The target is an iron chaperone from Actinomycetes, possibly a single domain of it.

Target sequence: MAQPASVEEYLAALPEDVQPVVREVRRRIAEALPTSTEKISYAIPTVLLDGRPLISYGAWKSHLGLYPVPVTVGDLEQELVPYRSTKDTLRFRYRDTIPVDLIIRVVAARAASGRDSATT

Starting antibody Fv, with heavy and light chains each numbered sequentially: VH: EVQLVESGGGLVQPGGSLRLSCAASGYTKSFYIIHWVRQAPGKGLEWIGGIILDDGGTIFSPKFKGRFTISADTSKNTAYLQMNSLRAEDTAVYYCARTDQFGYFDYWGQGTLVTVSS VL: DIQMTQSPSSLSASVGDRVTITCRASSSDTKMDVHWYQQKPGKAPKLLIYSDSNLKSGVPSRFSGSRSGTDFTLTISSLQPEDFATYYCQQSHGYATFGQGTKVEIK

Modelled complex:
């Protein structure tokens, strides 16, 4: 497969059973962050806020990944524990219900707290 | 801070296989993609592919898909490049390097030499 | 695949000269970012310029980058002896592509 040139091309190439939930995530992010923009970076969609990368999502064979999500505090972090990995990564398996509302809460929290670890 | 150390290079015969390792150390809680880039003697840089270390998502240059595979062991903070059916033209220094969401390689290892010679 | 054609392939210059290296992309995609690296013999590449024109922290201000359409330029305003090296451009839209390199020799 050719590498996607846009987020729409990326989404259109996803399997039929995966594509709807990933399109929902994209749509909901745009609604939550109306001034955000998006691009493809190393073959996955990346959301930019104020011209800076905020969060990326990748739809893989068996899961949706969300990056980066530094450890948060309080009730949100407790809800994230089942999805946590070792590299500020969240993993959401397709065979489980993808928690789109939770994903959007994470994206909103990232936007509110800034991007202190987005670069070197 | 972040360090990347390649290992596993050496002399191998044509048709052989070799697995390279890239161990990442330092502060590793931040998101990043570990990439493999090679450089034949006297030649330029050539990107092979990369892996999201924590979840195994991989991307490949079309040129290398098939003979080379990339994998990771998250518990060791290590990415691997498996090279099969090696040819003389695969002789190169193999680097691992890191990107984040900005798409540039901000950290590089020092490289490991692979020589494919009979 | 986006190809990055770098020119010249080599050059010789004196200390103090202004040096210009160009990368041309095979695509006019406006979302492409280009990054520049310096590599000295026996060493890994080192990032100089990211996203066309942003100077990496710690890199001397004599280095600069610019873009005009599909042409991306690295400039060294006053060449120093430590600038003897090979320079590479790289784009990262989709997947990474490097230019073939420009060797800068100091007289």
């Amino acid at each position: 497969m050719a590498q996607p040139a846009s987020v729409e091309e990326y989404l259109a190439a996803l399997p039929e059973d995966v594509q709807p939930v990933v399109r929902e995530v994209r749509r909901r992010i745009a609604e939550a962050l109306p001034t955000s923009t998006e691009k493809i970076s190393y073959a996955i969609p990346t959301v930019l806020l104020d011209g800076r990368p905020l969060i990326s999502y990748g739809a893989w064979k068996s899961h949706l990944g969300l990056y980066p999500v530094p450890v948060t505090v309080g009730d949100l972090e407790q809800e994230l524990v089942p999805y946590r990995s070792t590299k500020d990564t969240l993993r959401f398996r397709y065979r489980d219900t993808i928690p789109v509302d939770l994903i959007i809460r994470v994206v909103a929290a990232r936007a509110a707290s800034g991007r202190d670890s987005a670069t070197t | 801070e972040v360090q990347l150390v390649e290992s596993g290079g050496g002399l191998v015969q044509p048709g052989g296989s070799l697995r390279l390792s890239c161990a990442a150390s330092g502060y590793t809680k931040s998101f990043y993609i570990i990439h493999w880039v090679r450089q034949a003697p006297g030649k330029g840089l050539e990107w092979i592919g990369g892996i999201i270390l924590d979840d195994g998502g991989t991307i490949f240059s079309p040129k290398f898909k098939g003979r080379f595979t990339i994998s990771a062991d998250t518990s060791k903070n290590t990415a691997y490049l498996q090279m099969n059916s090696l040819r003389a033209e695969d002789t190169a220094v193999y680097y691992c390097a890191r990107t984040d969401q900005f798409g540039y390689f901000d950290y590089w290892g020092q490289g490991t030499l692979v020589t494919v010679s009979s | 695949d986006i190809q990055m054609t770098q020119s010249p392939s080599s050059l010789s210059a004196s200390v103090g000269d202004r040096v210009t290296i160009t990368c041309r992309a095979s695509s006019s995609d406006t979302k492409m970012d280009v990054h520049w690296y310096q590599q000295k013999p026996g060493k890994a590449p080192k990032l100089l310029i990211y996203s066309d024109s942003n100077l990496k922290s710690g890199v001397p201000s004599r280095f600069s980058g610019s873009r005009s359409g599909t042409d991306f330029t690295l400039t060294i305003s006053s060449l120093q002896p430590e600038d003897f090296a090979t320079y590479y451009c790289q784009q990262s839209h989709g997947y990474a592509t490097f230019g073939q390199g420009t060797k800068v020799e100091i007289k």

All structures and binding effects described here are computed predictions, not measurements.

## Round 1: light H93L

Set against the starting design, our first baseline, light H93L is predicted to bind better. In CDR-L3, light His93 rests on target Ala5 and hydrogen-bonds to its backbone. Leucine gives that up and lies against target Lys39, while neighboring light Gly94 gains a backbone hydrogen bond to target Ile40. Lysine has a long hydrocarbon stem beneath its charge, which may make it a good partner for leucine. The change is kept.

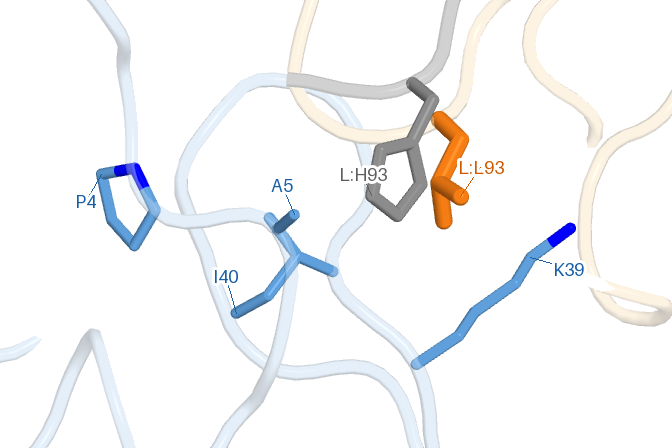
Light H93L near target Ala5, Lys39 and Ile40, with the old side chain gray, the new one orange and target residues blue. Here and below, any dashes link polar atoms that lie close in one sampled model; some don't hold up in repeat predictions, and the text doesn't count them.

## Round 2: heavy F102S

Heavy F102S is likely neutral for predicted binding, so the baseline stays. The CDR-H3 phenylalanine leans on target Pro53, which serine hardly reaches. Next door, heavy Gln101 loses contact with target Pro68 but gains a backbone hydrogen bond to target Ser41. Either the ring contributes little here or the new bond compensates.

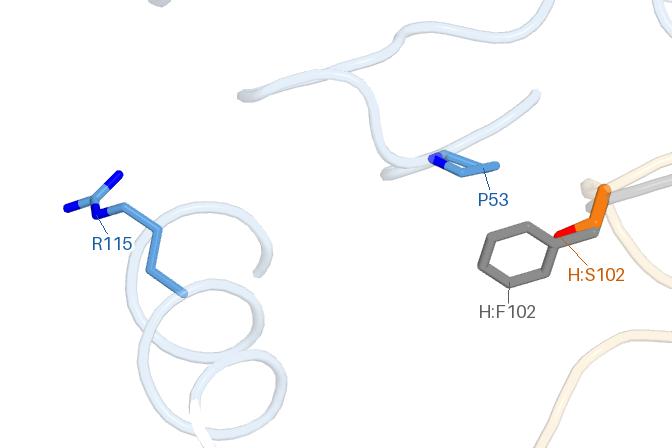
Heavy F102S with target Pro53 and Arg115.

## Round 3: heavy F105I

With heavy F105I, predicted affinity stays flat. This CDR-H3 position largely loses its contact with target Tyr42, and other interactions shift. Light Ser92 gains a backbone bond to that tyrosine, for example, while heavy Gln101 loses its bond to target Ser56. Gains and losses may cancel, and heavy Phe105 stays.

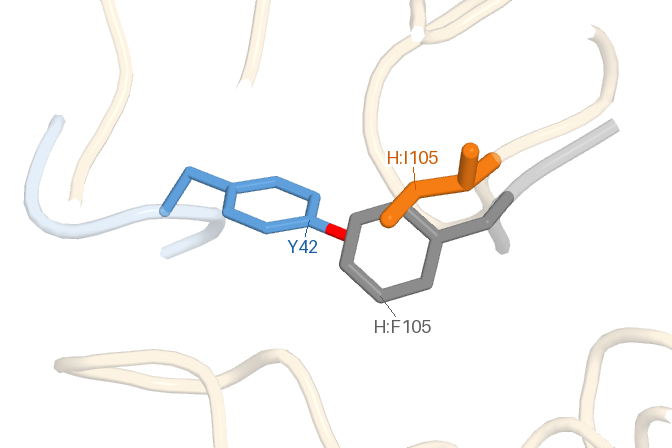
Heavy F105I with target Tyr42.

## Round 4: light Y95H

Think of light Y95H as a neutral change for modelled binding. Tyrosine and histidine both sit against target Gln3, so this CDR-L3 contact seems to tolerate a smaller, more polar ring. The baseline keeps tyrosine.

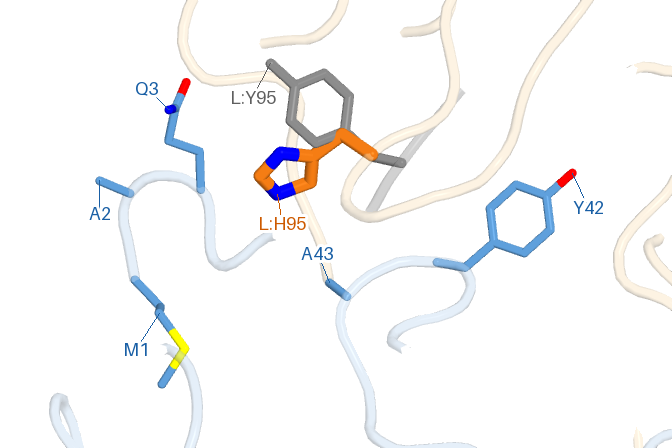
Light Y95H with target Gln3, Tyr42 and Ala43.

## Round 5: light S92L + G94E

Compared with the baseline, light S92L + G94E is predicted to bind worse and is dropped. Leucine preserves the serine's contact with target Tyr42, but light Gln90 loses its hydrogen bond to that residue. Light Gly94 makes backbone hydrogen bonds with target Ile40, Tyr42 and Ala43, whereas glutamate merely rests against target Pro4 and Ala43.

Glycine can adopt backbone shapes that other residues find costly, and this pairing may need one. With two changes together, however, neither can be singled out.

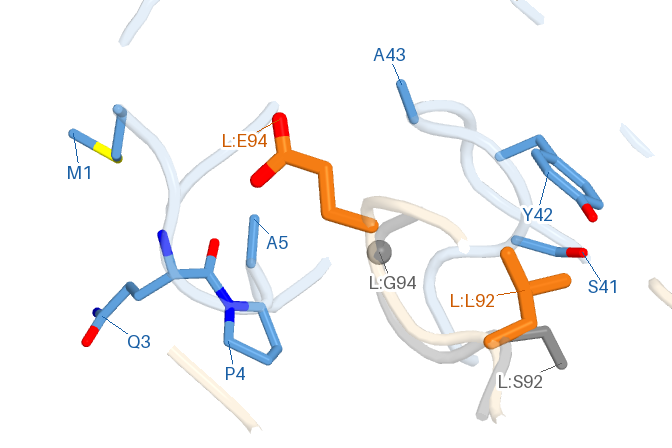
Light S92L + G94E with target Pro4, Tyr42 and Ala43.

## Round 6: heavy I52V + D54L

Heavy I52V + D54L is expected to be severely detrimental to binding and is discarded. In the baseline's CDR-H2, heavy Ile52 lies against target Trp60 and Tyr67, and heavy Asp54 hydrogen-bonds with the target loop at Ser85, Thr86, Lys87 and Thr89. The variant has no reliable predicted placement, so its contacts are unknown. Valine offers less packing surface and leucine's side chain cannot hydrogen-bond, and either could matter.

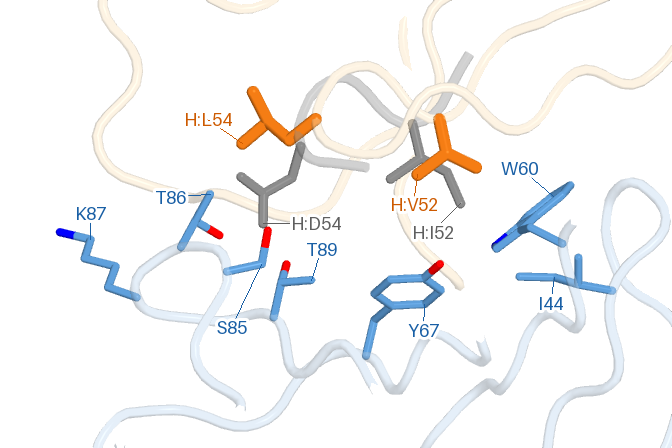
Heavy I52V + D54L with target Trp60, Tyr67, Ser85, Thr86, Lys87 and Thr89.

## Round 7: heavy D54Q + light D33G

For heavy D54Q + light D33G, predicted affinity falls sharply, and the baseline stands. Again there is no trustworthy complex to inspect. Glutamine is polar, but it is longer than aspartate and uncharged, so it may fit the target loop around Thr86 poorly. In CDR-L1, glycine cannot replace the salt bridge from light Asp33 to target Lys39. The two effects cannot be separated.

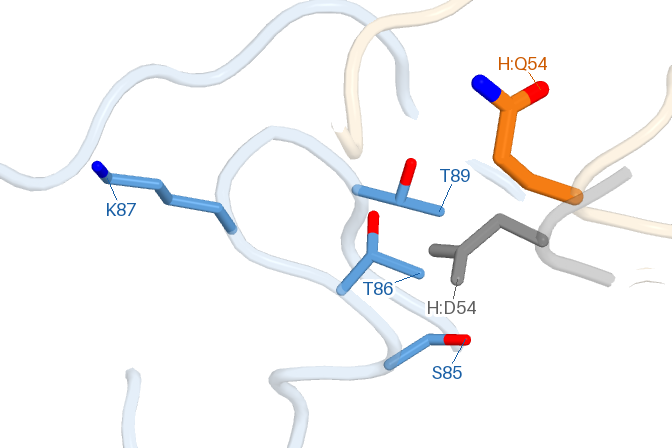
Heavy D54Q with target Ser85, Thr86, Lys87 and Thr89.

## Round 8: heavy G57D

Read heavy G57D as a large downgrade to predicted binding. The CDR-H2 glycine only grazes target Trp60, while aspartate presses against it and hydrogen-bonds to both it and target His63. Yet nearby heavy Asp55 loses its bond to target His63 and its packing against target His63 and Tyr67.

The new side chain seems to disrupt a more valuable arrangement, so always check what an added contact costs its neighbors. Glycine stays.

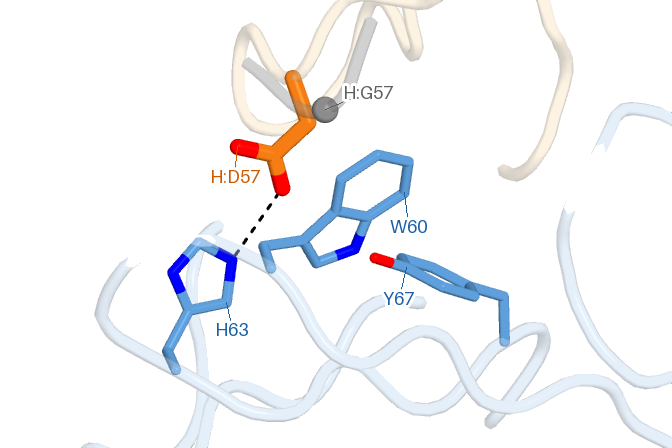
Heavy G57D with target Trp60, His63 and Tyr67.

## Round 9: light Y95F

Beside the baseline, light Y95F is indistinguishable in computed binding and is not adopted. Phenylalanine meets target Gln3 as tyrosine does, suggesting that the hydroxyl is dispensable. Together with round 4, this indicates that several kinds of ring serve about equally well.

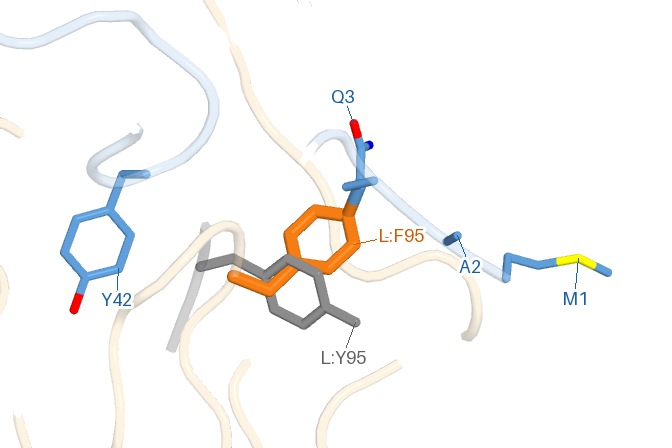
Light Y95F with target Met1, Ala2, Gln3 and Tyr42.

## Round 10: heavy T58A + Q101I

Heavy T58A + Q101I is predicted to benefit binding, and both changes enter the baseline. Heavy position 58, in CDR-H2, only brushes target Trp60 before and after. In CDR-H3, heavy Gln101 touches target Pro53 and Pro68 and hydrogen-bonds to target Ser56. Isoleucine instead settles against the target's strands at Thr46, Pro53, Leu54 and Ile55.

A branched hydrocarbon plausibly suits this mostly nonpolar patch, though no variant isolates its effect. The gain comes despite heavy Asp54 losing a hydrogen bond to target Thr86.

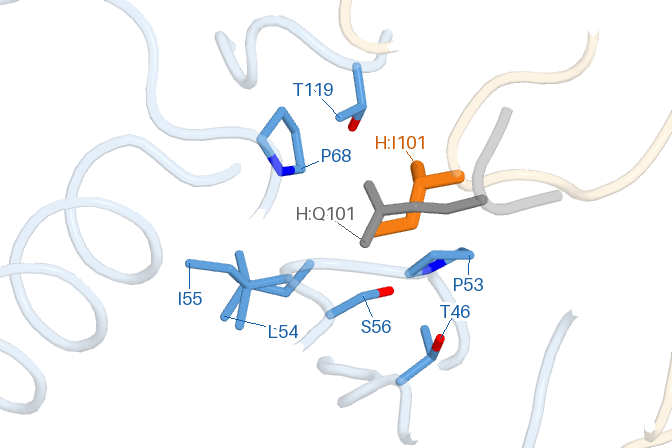
Heavy Q101I with target Thr46, Pro53, Leu54, Ile55, Ser56 and Pro68.

## Round 11: heavy I52R + G57S

With heavy I52R + G57S, modelled affinity drops steeply, and neither change is kept. No dependable binding arrangement emerges, leaving only the old contacts to reason from. Arginine brings length and charge to the spot where heavy Ile52 meets target Trp60 and Tyr67. Serine adds a side chain where aspartate fares badly in round 8. Either could be responsible.

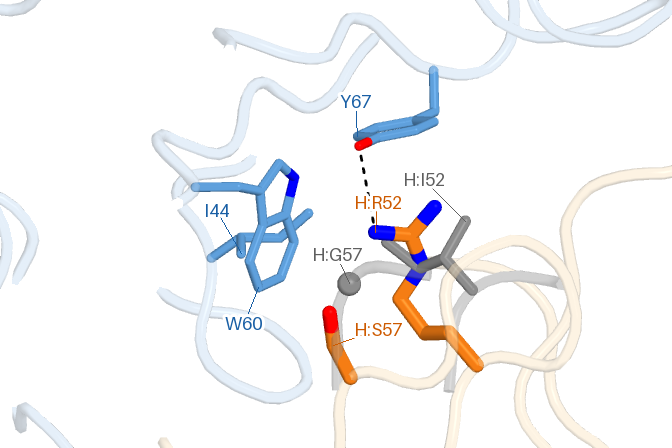
Heavy I52R + G57S with target Ile44, Trp60 and Tyr67.

## Round 12: heavy G57A + light G94S

Think of heavy G57A + light G94S as a downgrade to expected binding. Alanine makes fuller contact with target Trp60, but heavy Asp55 again loses its packing against target His63. Light Ser94 touches target Gln3 and retains the backbone bond to target Ala43, while those to target Ile40 and Tyr42 disappear. Heavy Ile101 also loses some packing. Even small side chains may disturb these glycine sites, although their shares of the loss are unknown. Both glycines stay.

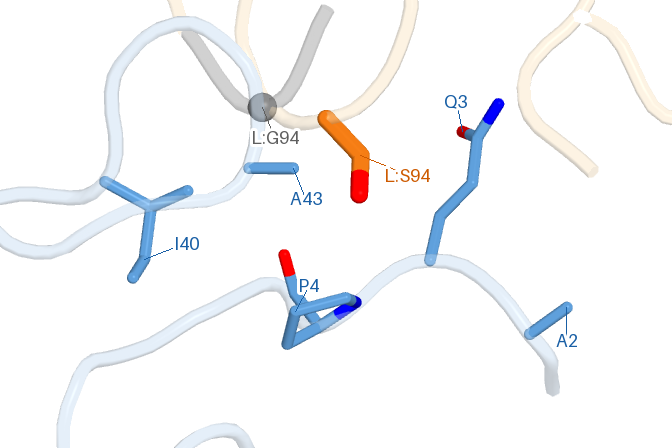
Light G94S with target Gln3, Ile40 and Ala43.

## Round 13: heavy D54S + G57L

Against the baseline, heavy D54S + G57L is predicted to bind far worse and is set aside. Serine still hydrogen-bonds with the target loop, at Thr86 and Thr89, but lacks aspartate's charge and its contact with target Lys87. Leucine lies against target Trp60, and heavy Asp55 once more loses its packing on target His63, though it gains a salt bridge to target Arg91.

That same packing loss accompanies aspartate, alanine and leucine at heavy position 57, which suggests crowding regardless of side-chain chemistry.

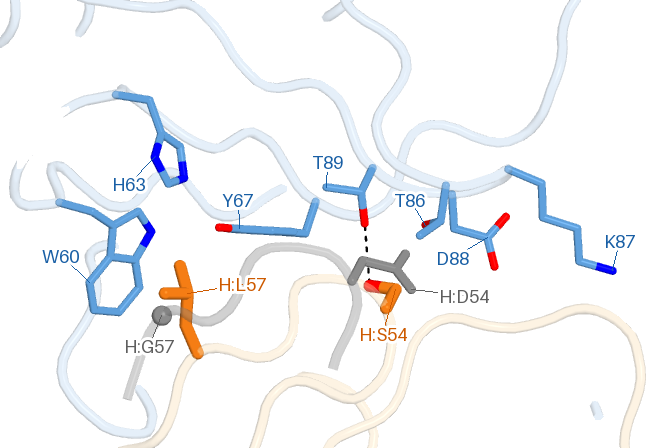
Heavy D54S + G57L with target Trp60, His63, Thr86, Lys87 and Thr89.

## Round 14: heavy F102H + light L93F

Heavy F102H + light L93F is likely detrimental to modelled binding, so the baseline holds. Histidine keeps the contact with target Pro53. Light Phe93 leaves target Lys39 for target Ala5 and Ile40, and light Lys31 loses its contact with target Glu38 and its backbone bond to target Lys39. Since heavy position 102 tolerates serine in round 2, the light change is the likelier cause, but that comparison involves an earlier baseline.

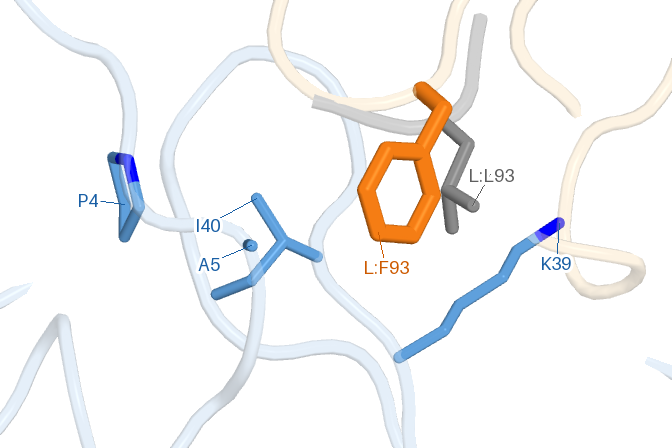
Light L93F with target Ala5, Lys39 and Ile40.

## Round 15: heavy T99S

For heavy T99S, predicted affinity goes down. At the start of CDR-H3, threonine rests against target Tyr42, which serine scarcely reaches. Heavy Ile101 also loses contact with target Leu54. Serine retains the hydroxyl but lacks threonine's methyl group, so that small piece of nonpolar bulk probably supports the fit. Threonine stays.

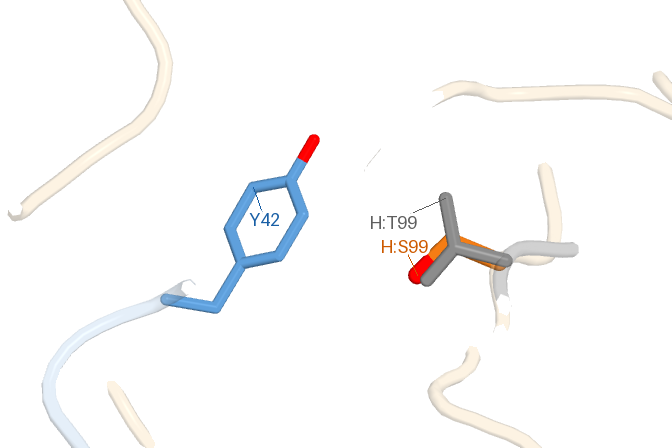
Heavy T99S with target Tyr42.

## Round 16: heavy D100N + Y104P

Take heavy D100N + Y104P as an upgrade to predicted binding, with both changes kept. Neither CDR-H3 position makes much direct contact. Asparagine loses aspartate's glancing touch on target Thr119, and proline just brushes target Tyr42 where tyrosine has no stable partner.

Their neighbors rearrange, however. Heavy Phe102 gains target Thr46 and Ile55, while heavy Ile101 gives up target Thr46, Pro53 and Leu54. Heavy Asp54 also regains its bond to target Thr86. Proline restricts the backbone and may favor a useful loop shape, but the contacts do not clearly explain the gain or assign it to either change.

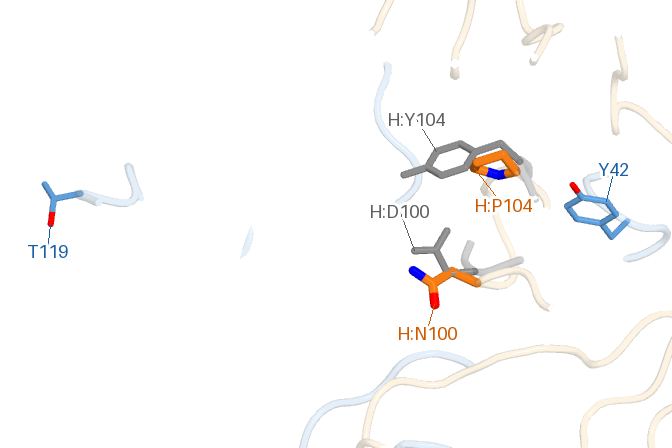
Heavy D100N + Y104P with target Tyr42 and Thr119.

## The resulting design

The best design carries light H93L and heavy T58A + D100N + Q101I + Y104P. It is predicted to bind far better than the start, and its interface is modelled with confidence.

Final sequence: VH: EVQLVESGGGLVQPGGSLRLSCAASGYTKSFYIIHWVRQAPGKGLEWIGGIILDDGGAIFSPKFKGRFTISADTSKNTAYLQMNSLRAEDTAVYYCARTNIFGPFDYWGQGTLVTVSS VL: DIQMTQSPSSLSASVGDRVTITCRASSSDTKMDVHWYQQKPGKAPKLLIYSDSNLKSGVPSRFSGSRSGTDFTLTISSLQPEDFATYYCQQSLGYATFGQGTKVEIK

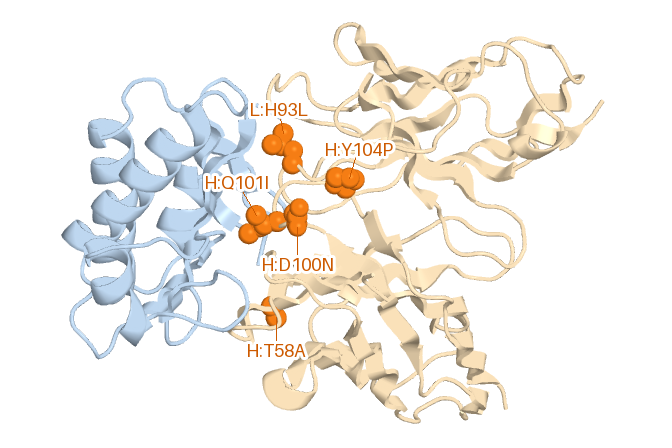
The whole final complex, with the target pale blue, the binder pale orange and side chains that differ from the start as orange spheres.

## What this target wants

The predictions favor a close fit around target Tyr42. Heavy His35, Ile59 and Thr99 and light Ser92 and Ala96 surround it, while light Gln90 and the backbone of heavy Gly103 supply hydrogen bonds. Threonine is preferred to serine at heavy 99, and glycine at light 94 appears best suited to pairing with the target backbone. Nearby, target Lys39 is met by a negative charge at light 33 and by leucine at light 93, where designs with histidine or phenylalanine fare worse.

In CDR-H2, the favored designs keep nonpolar heavy Ile52 against target Trp60 and Tyr67, heavy Asp54 bonded to the target loop from Ser85 to Thr89, and heavy Asp55 bonded to target His63 and Tyr67. Heavy position 57 is best left as glycine. In CDR-H3, they present nonpolar side chains, ending with heavy Ile101 on target Ile44 and heavy Phe102 on target Thr46, Pro53, Ile55 and Pro68, flanked by heavy Asn100 and Pro104. Light position 95 accepts any of the rings tried.

The predictions argue against adding a side chain at heavy 57 or trimming heavy Thr99. They also disfavor replacing heavy Ile52, heavy Asp54, light Asp33 or light Gly94, although that evidence comes only from paired changes.